# Refining a nanobody against a DUF2267 protein

The target is a DUF2267 domain-containing protein from Rubrobacteraceae.

Target sequence: MQYEEFIDRVQQRAGLDSFSEAEETTQAVLTTLGEYLVGGEGLDLASQLPQGLAEHLRREPPDRPMIYSFPDFLQEIGEREGVNTDEASAHAHAVVSVLQEAVSEGEMDDVRRQFPSEFDPLFD

Starting nanobody, numbered sequentially rather than by an antibody scheme: QVQLQESGGGLVQAGGSLRLSCAASGNVSSIRQMGWYRQAPGKEREFVAGIADYGTQYADSVKGRFTISRDNAKNTVYLQMNSLKPEDTAVYYCAATERLSWSRYWGQGTQVTVSS

Predicted starting complex, target first:
């Protein structure tokens, strides 16, 4: 999936007014997601994405996050975008739904395994 | 920059309790998560407990015995350790993680020793 198509799908699914807003939403969601991926999983995911998206997921192997809390995850996205948690939730779901279409099922399974079941709504 | 200062370590008999404190100073508004790690002699540092705005998480080995809490007015995180075991003997380190980066800050550590 090419960069422009990814962003177009995000814009449609998140109900955003512009391509530029969809780019900002995508960046906020992917950057936050990448902070929760360790052990090279962010690099593996990035390898299946076009350059403008892959950059948000490329990380050196950091320490694992101390806590995986879905409300805190959504709050971080909302803070990055300047939106409330309900809007952040909708944006996160939209971006992750497009991500699941853009990358292999095996890679998405690896990503899902890093998250407790509290995060299942993100991948549904 | 964030600075972390632990206190409350010491010697306690098995079955006893201790409360650790970690006071954060500096750019405390940048902190996303705070928590506790521990390192026993000859072992790797391991996660114990973490706290964020909406959630907490515990290592399986301490669930039901340890409780993490936070006082935002004091920028201080606590670890209440109950039903202590000799296996809990370690240097306990406070950690904090920044909001927009994975920069992690560590305290100097506090010794907890549980005698049998």
């Amino acid at each position: 999936m090419q960069y422009e198509e990814f962003i177009d799908r995000v814009q449609q699914r998140a109900g955003l007014d512009s391509f530029s807003e969809a780019e900002e939403t995508t960046q906020a969601v992917l950057t936050t997601l990448g902070e929760y991926l360790v052990g090279g999983e962010g690099l593996d995911l990035a390898s299946q994405l076009p350059q403008g998206l892959a950059e948000h997921l490329r990380r050196e192997p950091p320490d694992r996050p101390m806590i995986y809390s879905f409300p805190d995850f959504l709050q971080e996205i909302g803070e990055r975008e300047g939106v409330n948690t309900d809007e952040a939730s909708a944006h996160a779901h939209a971006v992750v739904s497009v991500l699941q279409e853009a990358v292999s099922e095996g890679e998405m399974d690896d990503v899902r395994r890093q998250f407790p079941s509290e995060f299942d709504p993100l991948f549904d | 920059q964030v600075q972390l200062q632990e206190s409350g370590g010491g010697l306690v008999q098995a079955g006893g309790s201790l409360r650790l404190s970690c006071a954060a100073s500096g750019n405390v508004s940048s902190i996303r998560q705070m928590g506790w790690y521990r390192q026993a002699p000859g072992k790797e540092r391991e996660f114990v407990a973490g706290i964020a705005d909406y959630g907490t998480q515990y290592a399986d080995s301490v669930k039901g015995r340890f409780t993490i809490s936070r006082d935002n007015a004091k920028n201080t995180v606590y670890l209440q350790m109950n039903s202590l075991k000799p296996e809990d003997t370690a240097v306990y380190y406070c950690a904090a993680t920044e909001r927009l980066s994975w920069s992690r800050y560590w305290g100097q550590g506090t010794q907890v020793t549980v005698s049998s």

All structures and outcomes here are computed predictions, and none has been confirmed by experiment.

## CDR2 and CDR3 along the target helix

Round 1 makes Ala52→Ser and Leu100→Gly in the binder. Following these mutations, predicted binding is enhanced. In CDR2, Ala52 rests against target Asp72, whereas serine can hydrogen-bond to it, and the binder's Asp53 no longer sits close to that like charge. In CDR3, leucine's packing against target Arg80 gives way to hydrogen bonds from the Gly100 backbone to target Glu76 and Arg80. Either change may suit this charged helix, and both pass into the current lead.

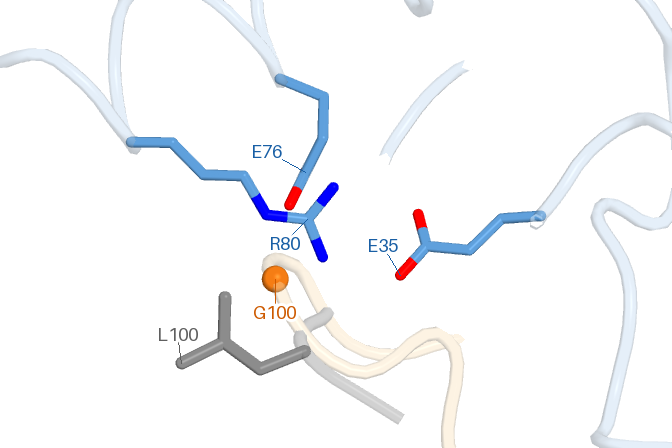
Leu100→Gly is shown with the old side chain in gray, the new residue in orange, and target Glu35, Glu76 and Arg80 in blue. The close-ups each come from a single predicted structure, whose polar contacts are dashed; the text goes by what most predictions agree on, which may be fewer bonds.

Round 2 introduces Gly55→Ser and Ser103→Arg. This variant is predicted to bind more tightly than the current lead. Gly55 in CDR2 only grazes target Ile67, but serine supplies a hydroxyl and hydrogen-bonds to target Ser69, in the loop preceding the helix. Binder position 103 stays at the fringe of target Asp63 with either side chain. The new hydrogen bond is the likelier explanation, although the pair is not separated. Both mutations are kept.

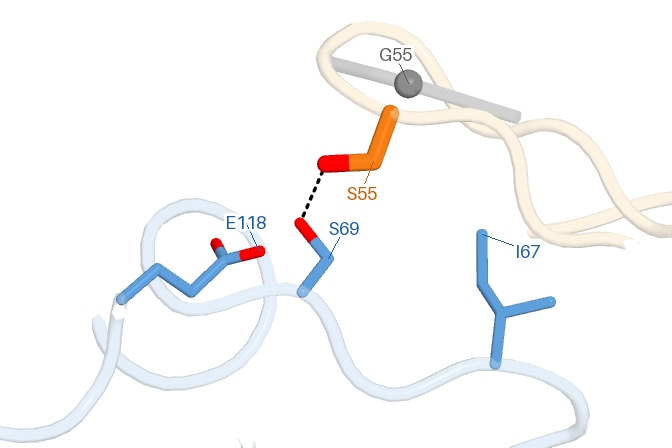
Gly55→Ser appears beside target Ile67, Ser69 and Glu118.

In round 3, after Ser52→Ala and Asp53→Asn, the binder is expected to bind about as before. Ala52 gives up the hydrogen bond to target Asp72 and instead lies against that residue and target Ile67. Asn53 bonds to target Gln75 and, through its backbone, to target Asp72, where the aspartate has no lasting contact. The gains and losses appear to cancel, and the current lead stands.

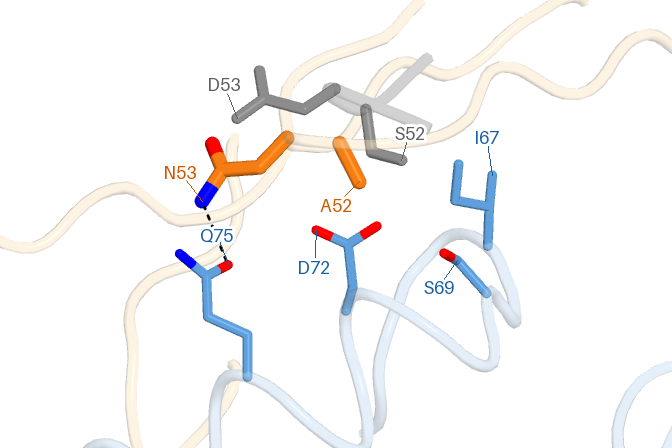
Ser52→Ala and Asp53→Asn are drawn with target Ile67, Ser69, Asp72 and Gln75.

Round 4 pairs Ser52→Ala with Gly100→Leu. Compared with the current lead, the pair produces far looser predicted binding. Leu100 leans on target Arg80 and keeps a backbone bond to it, but loses the one to target Glu76. The Ser52 hydrogen bond also disappears, and binder Asp53 again approaches the acidic target Asp72. Since Ala52 is tolerated alongside Asn53, the leucine, the charge repulsion or both may be responsible. Neither mutation is kept.

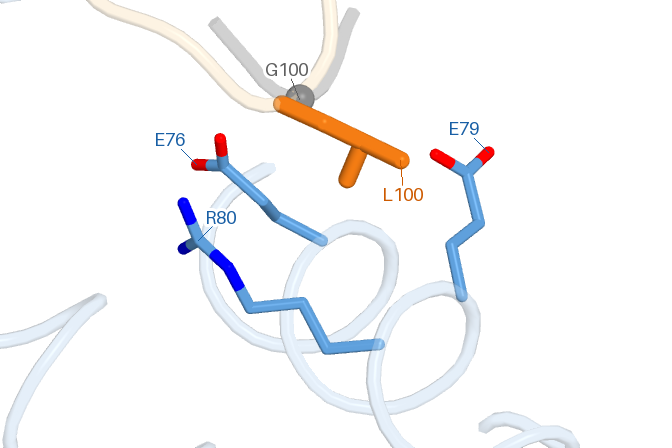
Gly100→Leu is shown near target Glu76, Glu79 and Arg80.

If Gly50→Thr and Gly100→Met are made, as in round 5, the binder is predicted to bind far worse. In the current lead, Gly50 of CDR2 skims target Ile67, and Gly100 brings its backbone up to the helix. Added side chains could crowd either site, but the variant cannot be placed reliably on the target, so no contacts explain the result. It is set aside.

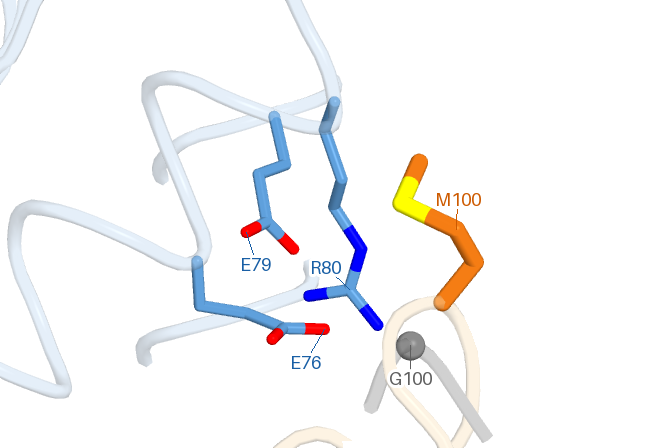
Gly100→Met is drawn with target Glu76, Glu79 and Arg80.

Following Gln57→Tyr and Gly100→Tyr in round 6, modelled binding is greatly reduced. Tyr57 in CDR2 still touches target Ile67 but lacks glutamine's hydrogen bond to the backbone of target Tyr68. Tyr100 lies across target Glu76 and Arg80 and bonds to target Glu79, replacing glycine's backbone bonds. The rings seem a poor exchange for the lost polar contacts, and the current lead is unchanged.

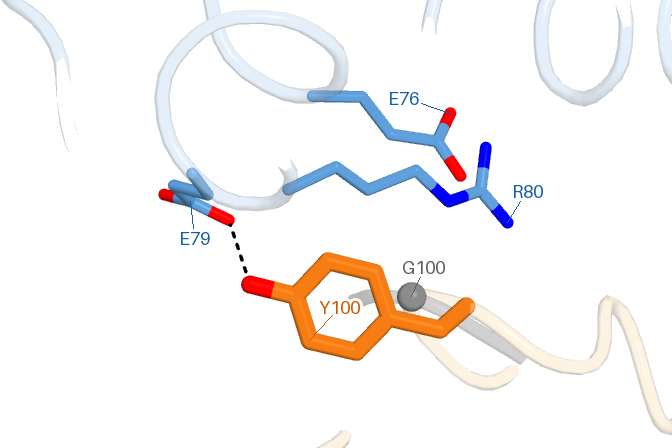
Gly100→Tyr appears with target Glu76, Glu79 and Arg80.

## The target loop from Asp63 to Met66

Round 7 combines Ser55→Asn, Ala95→Ile and Arg104→Phe. The variant is predicted to bind much less tightly than the current lead. In CDR3, Ile95 meets target Met66 more fully than alanine does. Phe104 covers target Asp63 and Met66 but cannot reproduce arginine's hydrogen bond to the backbone of target Arg64. Asn55 trades the bond to target Ser69 for one to target Glu118. Extra hydrophobic contact apparently fails to compensate, and the variant is dropped.

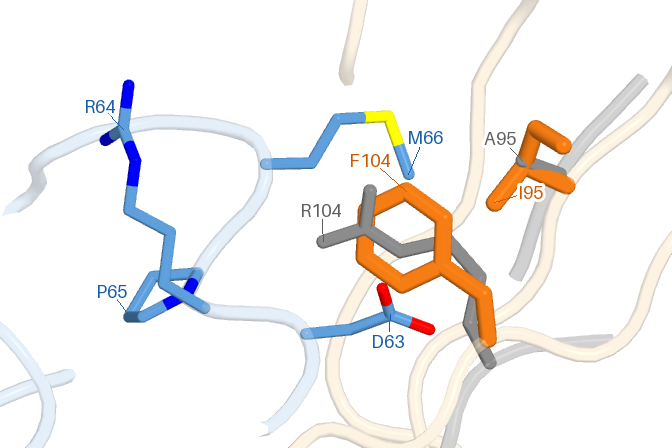
Arg104→Phe and Ala95→Ile are shown with target Asp63, Arg64, Pro65 and Met66.

After Gln57→Arg, Trp102→Arg and Arg104→Phe in round 8, the binder is expected to bind far more loosely. Trp102 of CDR3 hydrogen-bonds to target Glu35 and spreads over the target's Tyr36, Asp63, Arg64, Pro65 and Glu76. Arginine forms a salt bridge with target Asp63 but abandons much of that surface, which probably favors a broad ring. Phe104 again loses the bond to target Arg64, while Arg57 bonds to the target backbone at Met66 instead of Tyr68. None of the three is retained.

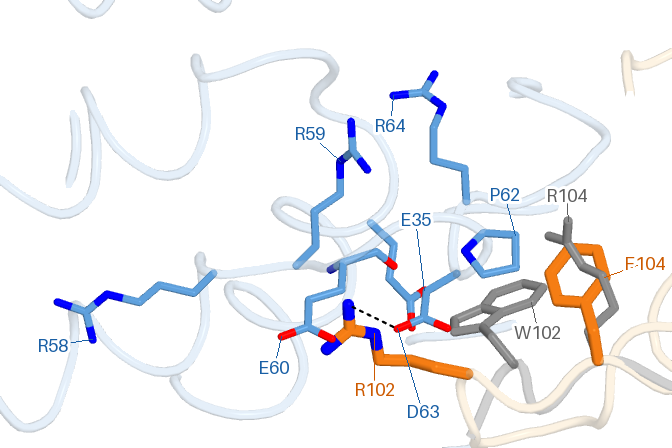
Trp102→Arg and Arg104→Phe are shown near target Glu35, Arg59, Asp63 and Arg64, with the old binder overlaid on the new pose.

Round 9 makes Gln33→Asn, Trp102→Thr and Arg104→His, which produce looser predicted binding than the current lead. Gln33 in CDR1 hydrogen-bonds to target Asp72 and to the backbone of target Met66 and Ile67. Asparagine, perhaps too short, only rests on the isoleucine. Thr102 and His104 both bond to target Asp63, but the tryptophan's contact with target Tyr36 and the arginine's bond to target Arg64 are gone. The current lead remains.

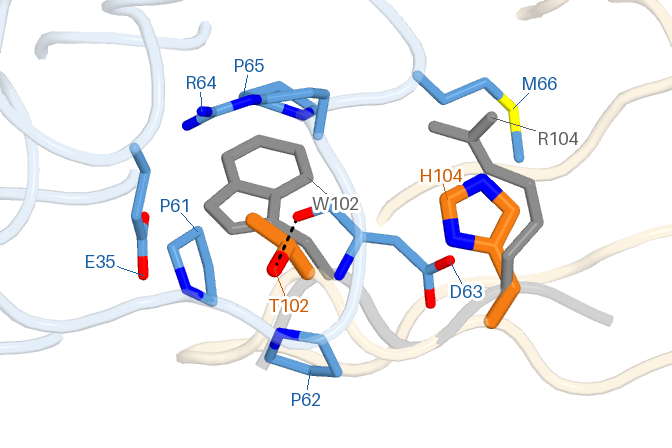
Trp102→Thr and Arg104→His appear with target Glu35 and the target loop from Pro61 to Met66.

## CDR2 around target Ile67 and Asp72

If Arg32→Ser, Gly50→Tyr and Arg103→Ser are made, as in round 10, the binder is expected to bind far worse. No dependable arrangement of the complex emerges, so any explanation is tentative. Serine cannot form the salt bridges that Arg32 of CDR1 makes with target Glu76 and Glu79, and tyrosine may not fit beside target Ile67. Binder Arg103 has little contact to lose. The variant is discarded.

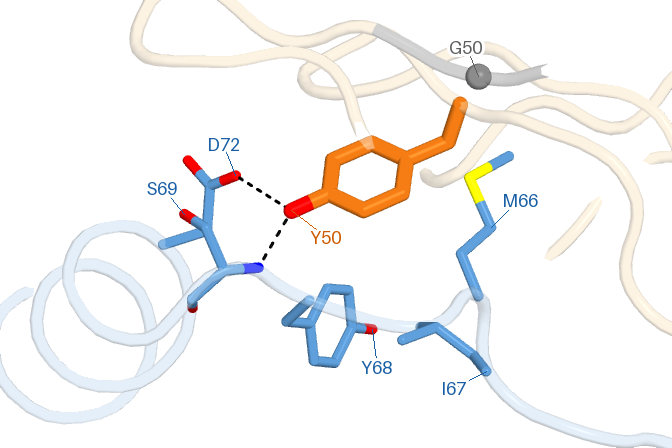
Gly50→Tyr is drawn with target Met66, Ile67, Tyr68, Ser69 and Asp72.

Following Ser52→Ala, Asp53→Asn and Gln57→Lys in round 11, predicted binding is enhanced. The first two mutations are neutral together in round 3, so the gain can be traced to Lys57 in this background. Lysine gives up the bond to the backbone of target Tyr68, stays against target Ile67 and forms a salt bridge with target Glu118. Its hydrocarbon stem and charged tip plausibly suit these adjoining surfaces. Ala52 again lies against target Ile67 and Asp72, and the Asn53 backbone bonds to the latter. All three enter the current lead.

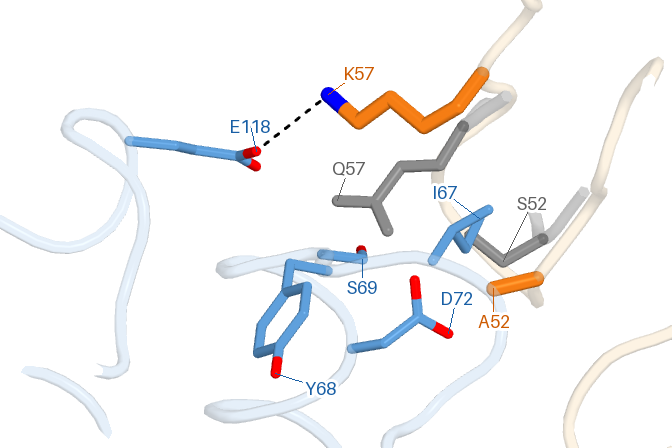
Gln57→Lys and Ser52→Ala are shown with target Ile67, Tyr68, Ser69, Asp72 and Glu118.

Round 12 introduces Tyr54→Lys and Gly100→Lys. This variant is predicted to bind much less tightly than the current lead. Lys54 touches the target's Pro71, Asp72 and Gln75, just as tyrosine does. Gly100, which now lies only loosely near the target's Glu35, Arg59 and Pro62, becomes a lysine with no stable partner. These local contacts explain little. Elsewhere, binder Arg32 loses its salt bridge to target Glu76 and binder Ser101 its backbone bond to target Asp63, suggesting a wider disturbance. Neither mutation is kept.

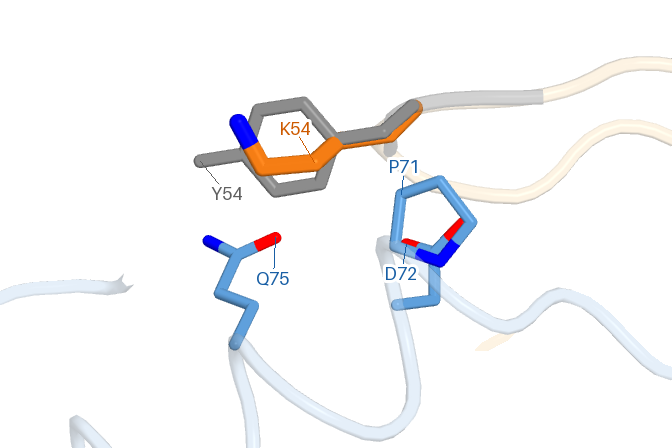
Tyr54→Lys appears beside target Pro71, Asp72 and Gln75.

## The CDR3 tip and the surface around target Pro65

After Gly50→Trp, Ile51→Ala and Trp102→Thr in round 13, the binder is expected to bind far more loosely. Its position on the target is too uncertain for contacts to be read. In the current lead, Gly50 and Ile51 only brush target Ile67, while Trp102 covers a wide patch. Because round 9 still yields a defined complex with Thr102, bulk at position 50 is a reasonable suspect, though it is not isolated. The variant is set aside.

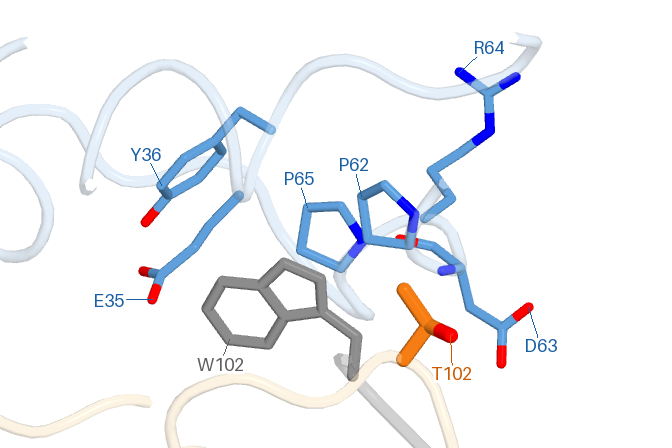
Trp102→Thr is shown near target Glu35, Tyr36 and Pro62 to Pro65, with the variant overlaid on the earlier design's pose.

In round 14, Ser101→Glu and Trp102→Arg produce far looser modelled binding than the current lead. Glu101 loses the backbone-to-backbone bond with target Asp63 and scarcely reaches target Arg59. Arg102 leaves the tryptophan's site on the target's Tyr36 and Asp63 to Pro65, lying instead against target Pro62 and the like-charged Arg59. Lost packing and repulsion may both contribute, and the current lead stands.

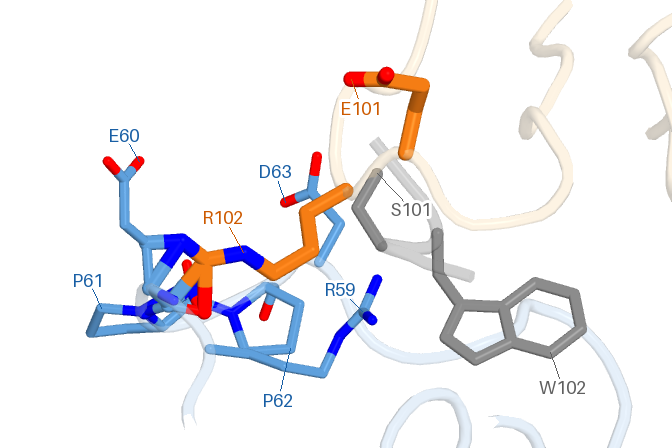
Trp102→Arg and Ser101→Glu are drawn with target Arg59 to Asp63, with the old binder overlaid on the new pose.

## Contacts around target Ser69

If Ser55→Thr, Lys57→Ile and Arg104→Trp are made, as in round 15, the binder is predicted to bind far worse. Thr55 preserves the bond to target Ser69, and Trp104 preserves the one to target Arg64 while adding contact with target Asp63 and Met66. Ile57 stays against target Ile67 but has no charge to offer target Glu118. The missing salt bridge is a plausible cause, as is the loss of binder Ser101's backbone bond to target Asp63. None is carried forward.

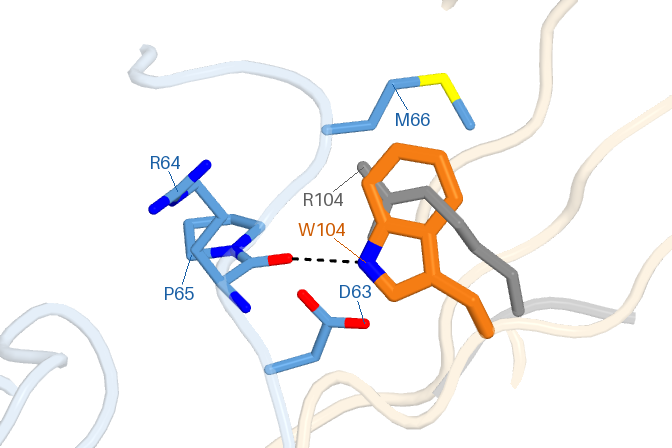
Arg104→Trp appears with target Asp63, Arg64, Pro65 and Met66.

Following Asn53→Asp and Ser55→Ala in round 16, predicted binding is reduced. Asp53 keeps the backbone bond to target Asp72 but brings a negative charge close to it, and Ala55 lacks the hydroxyl needed to bond to target Ser69. Either could account for the decline, and neither is kept.

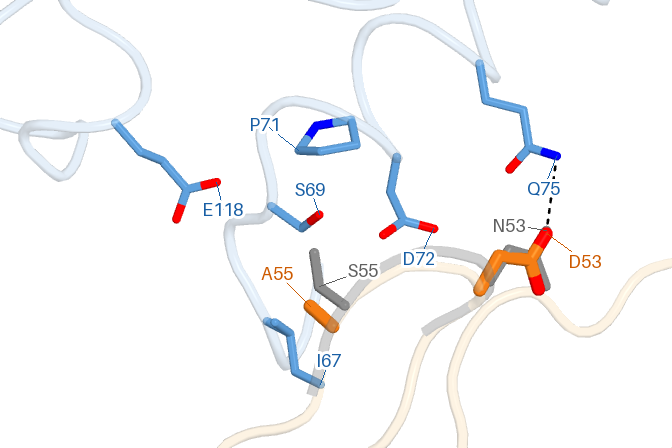
Ser55→Ala and Asn53→Asp are shown with target Ile67, Ser69, Asp72 and Gln75.

## The interface as a whole

The best design is the lead from round 11, which is predicted to bind far better than the starting nanobody. It carries Asp53→Asn, Gly55→Ser, Gln57→Lys, Leu100→Gly and Ser103→Arg, with position 52 back at alanine.

Final sequence: QVQLQESGGGLVQAGGSLRLSCAASGNVSSIRQMGWYRQAPGKEREFVAGIANYSTKYADSVKGRFTISRDNAKNTVYLQMNSLKPEDTAVYYCAATERGSWRRYWGQGTQVTVSS

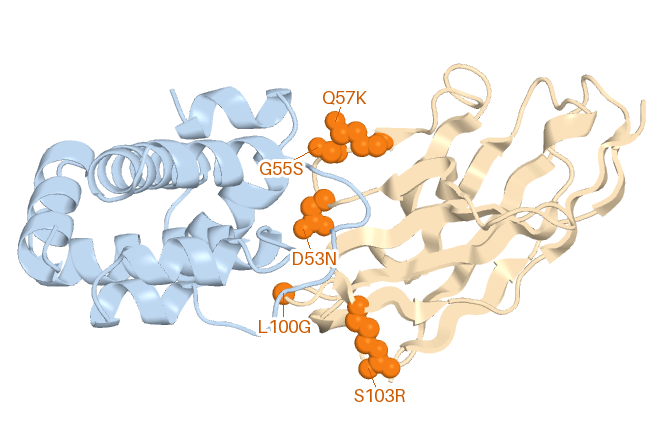
The final complex is shown with the target in pale blue, the binder in pale orange and the side chains that differ from the start as orange spheres.

The predictions favor a binder that complements the target's acidic residues while covering its loop. In CDR2, the best-supported choice is Lys57, which spans target Ile67 and Glu118. Nearby, they favor a small hydroxyl at position 55 for target Ser69, and neutral Asn53, flanked by Ala52 and Tyr54, at target Asp72. Binder Arg32 and Arg99 pair with target Glu76, while framework Tyr37 and Phe47 cover target Met66. Binder Gln33, Ser101 and Arg104 hydrogen-bond to the loop's backbone, and Trp102 lays a large aromatic surface across that loop and target Tyr36.

The predictions disfavor replacing the binder's glycines at 50 and 100, placing an acid at 53 beside target Asp72, removing Trp102, and exchanging the polar side chains at 57 and 104 for hydrophobic or aromatic ones. Each of these changes appears alongside other mutations, so they are recurring patterns rather than isolated effects.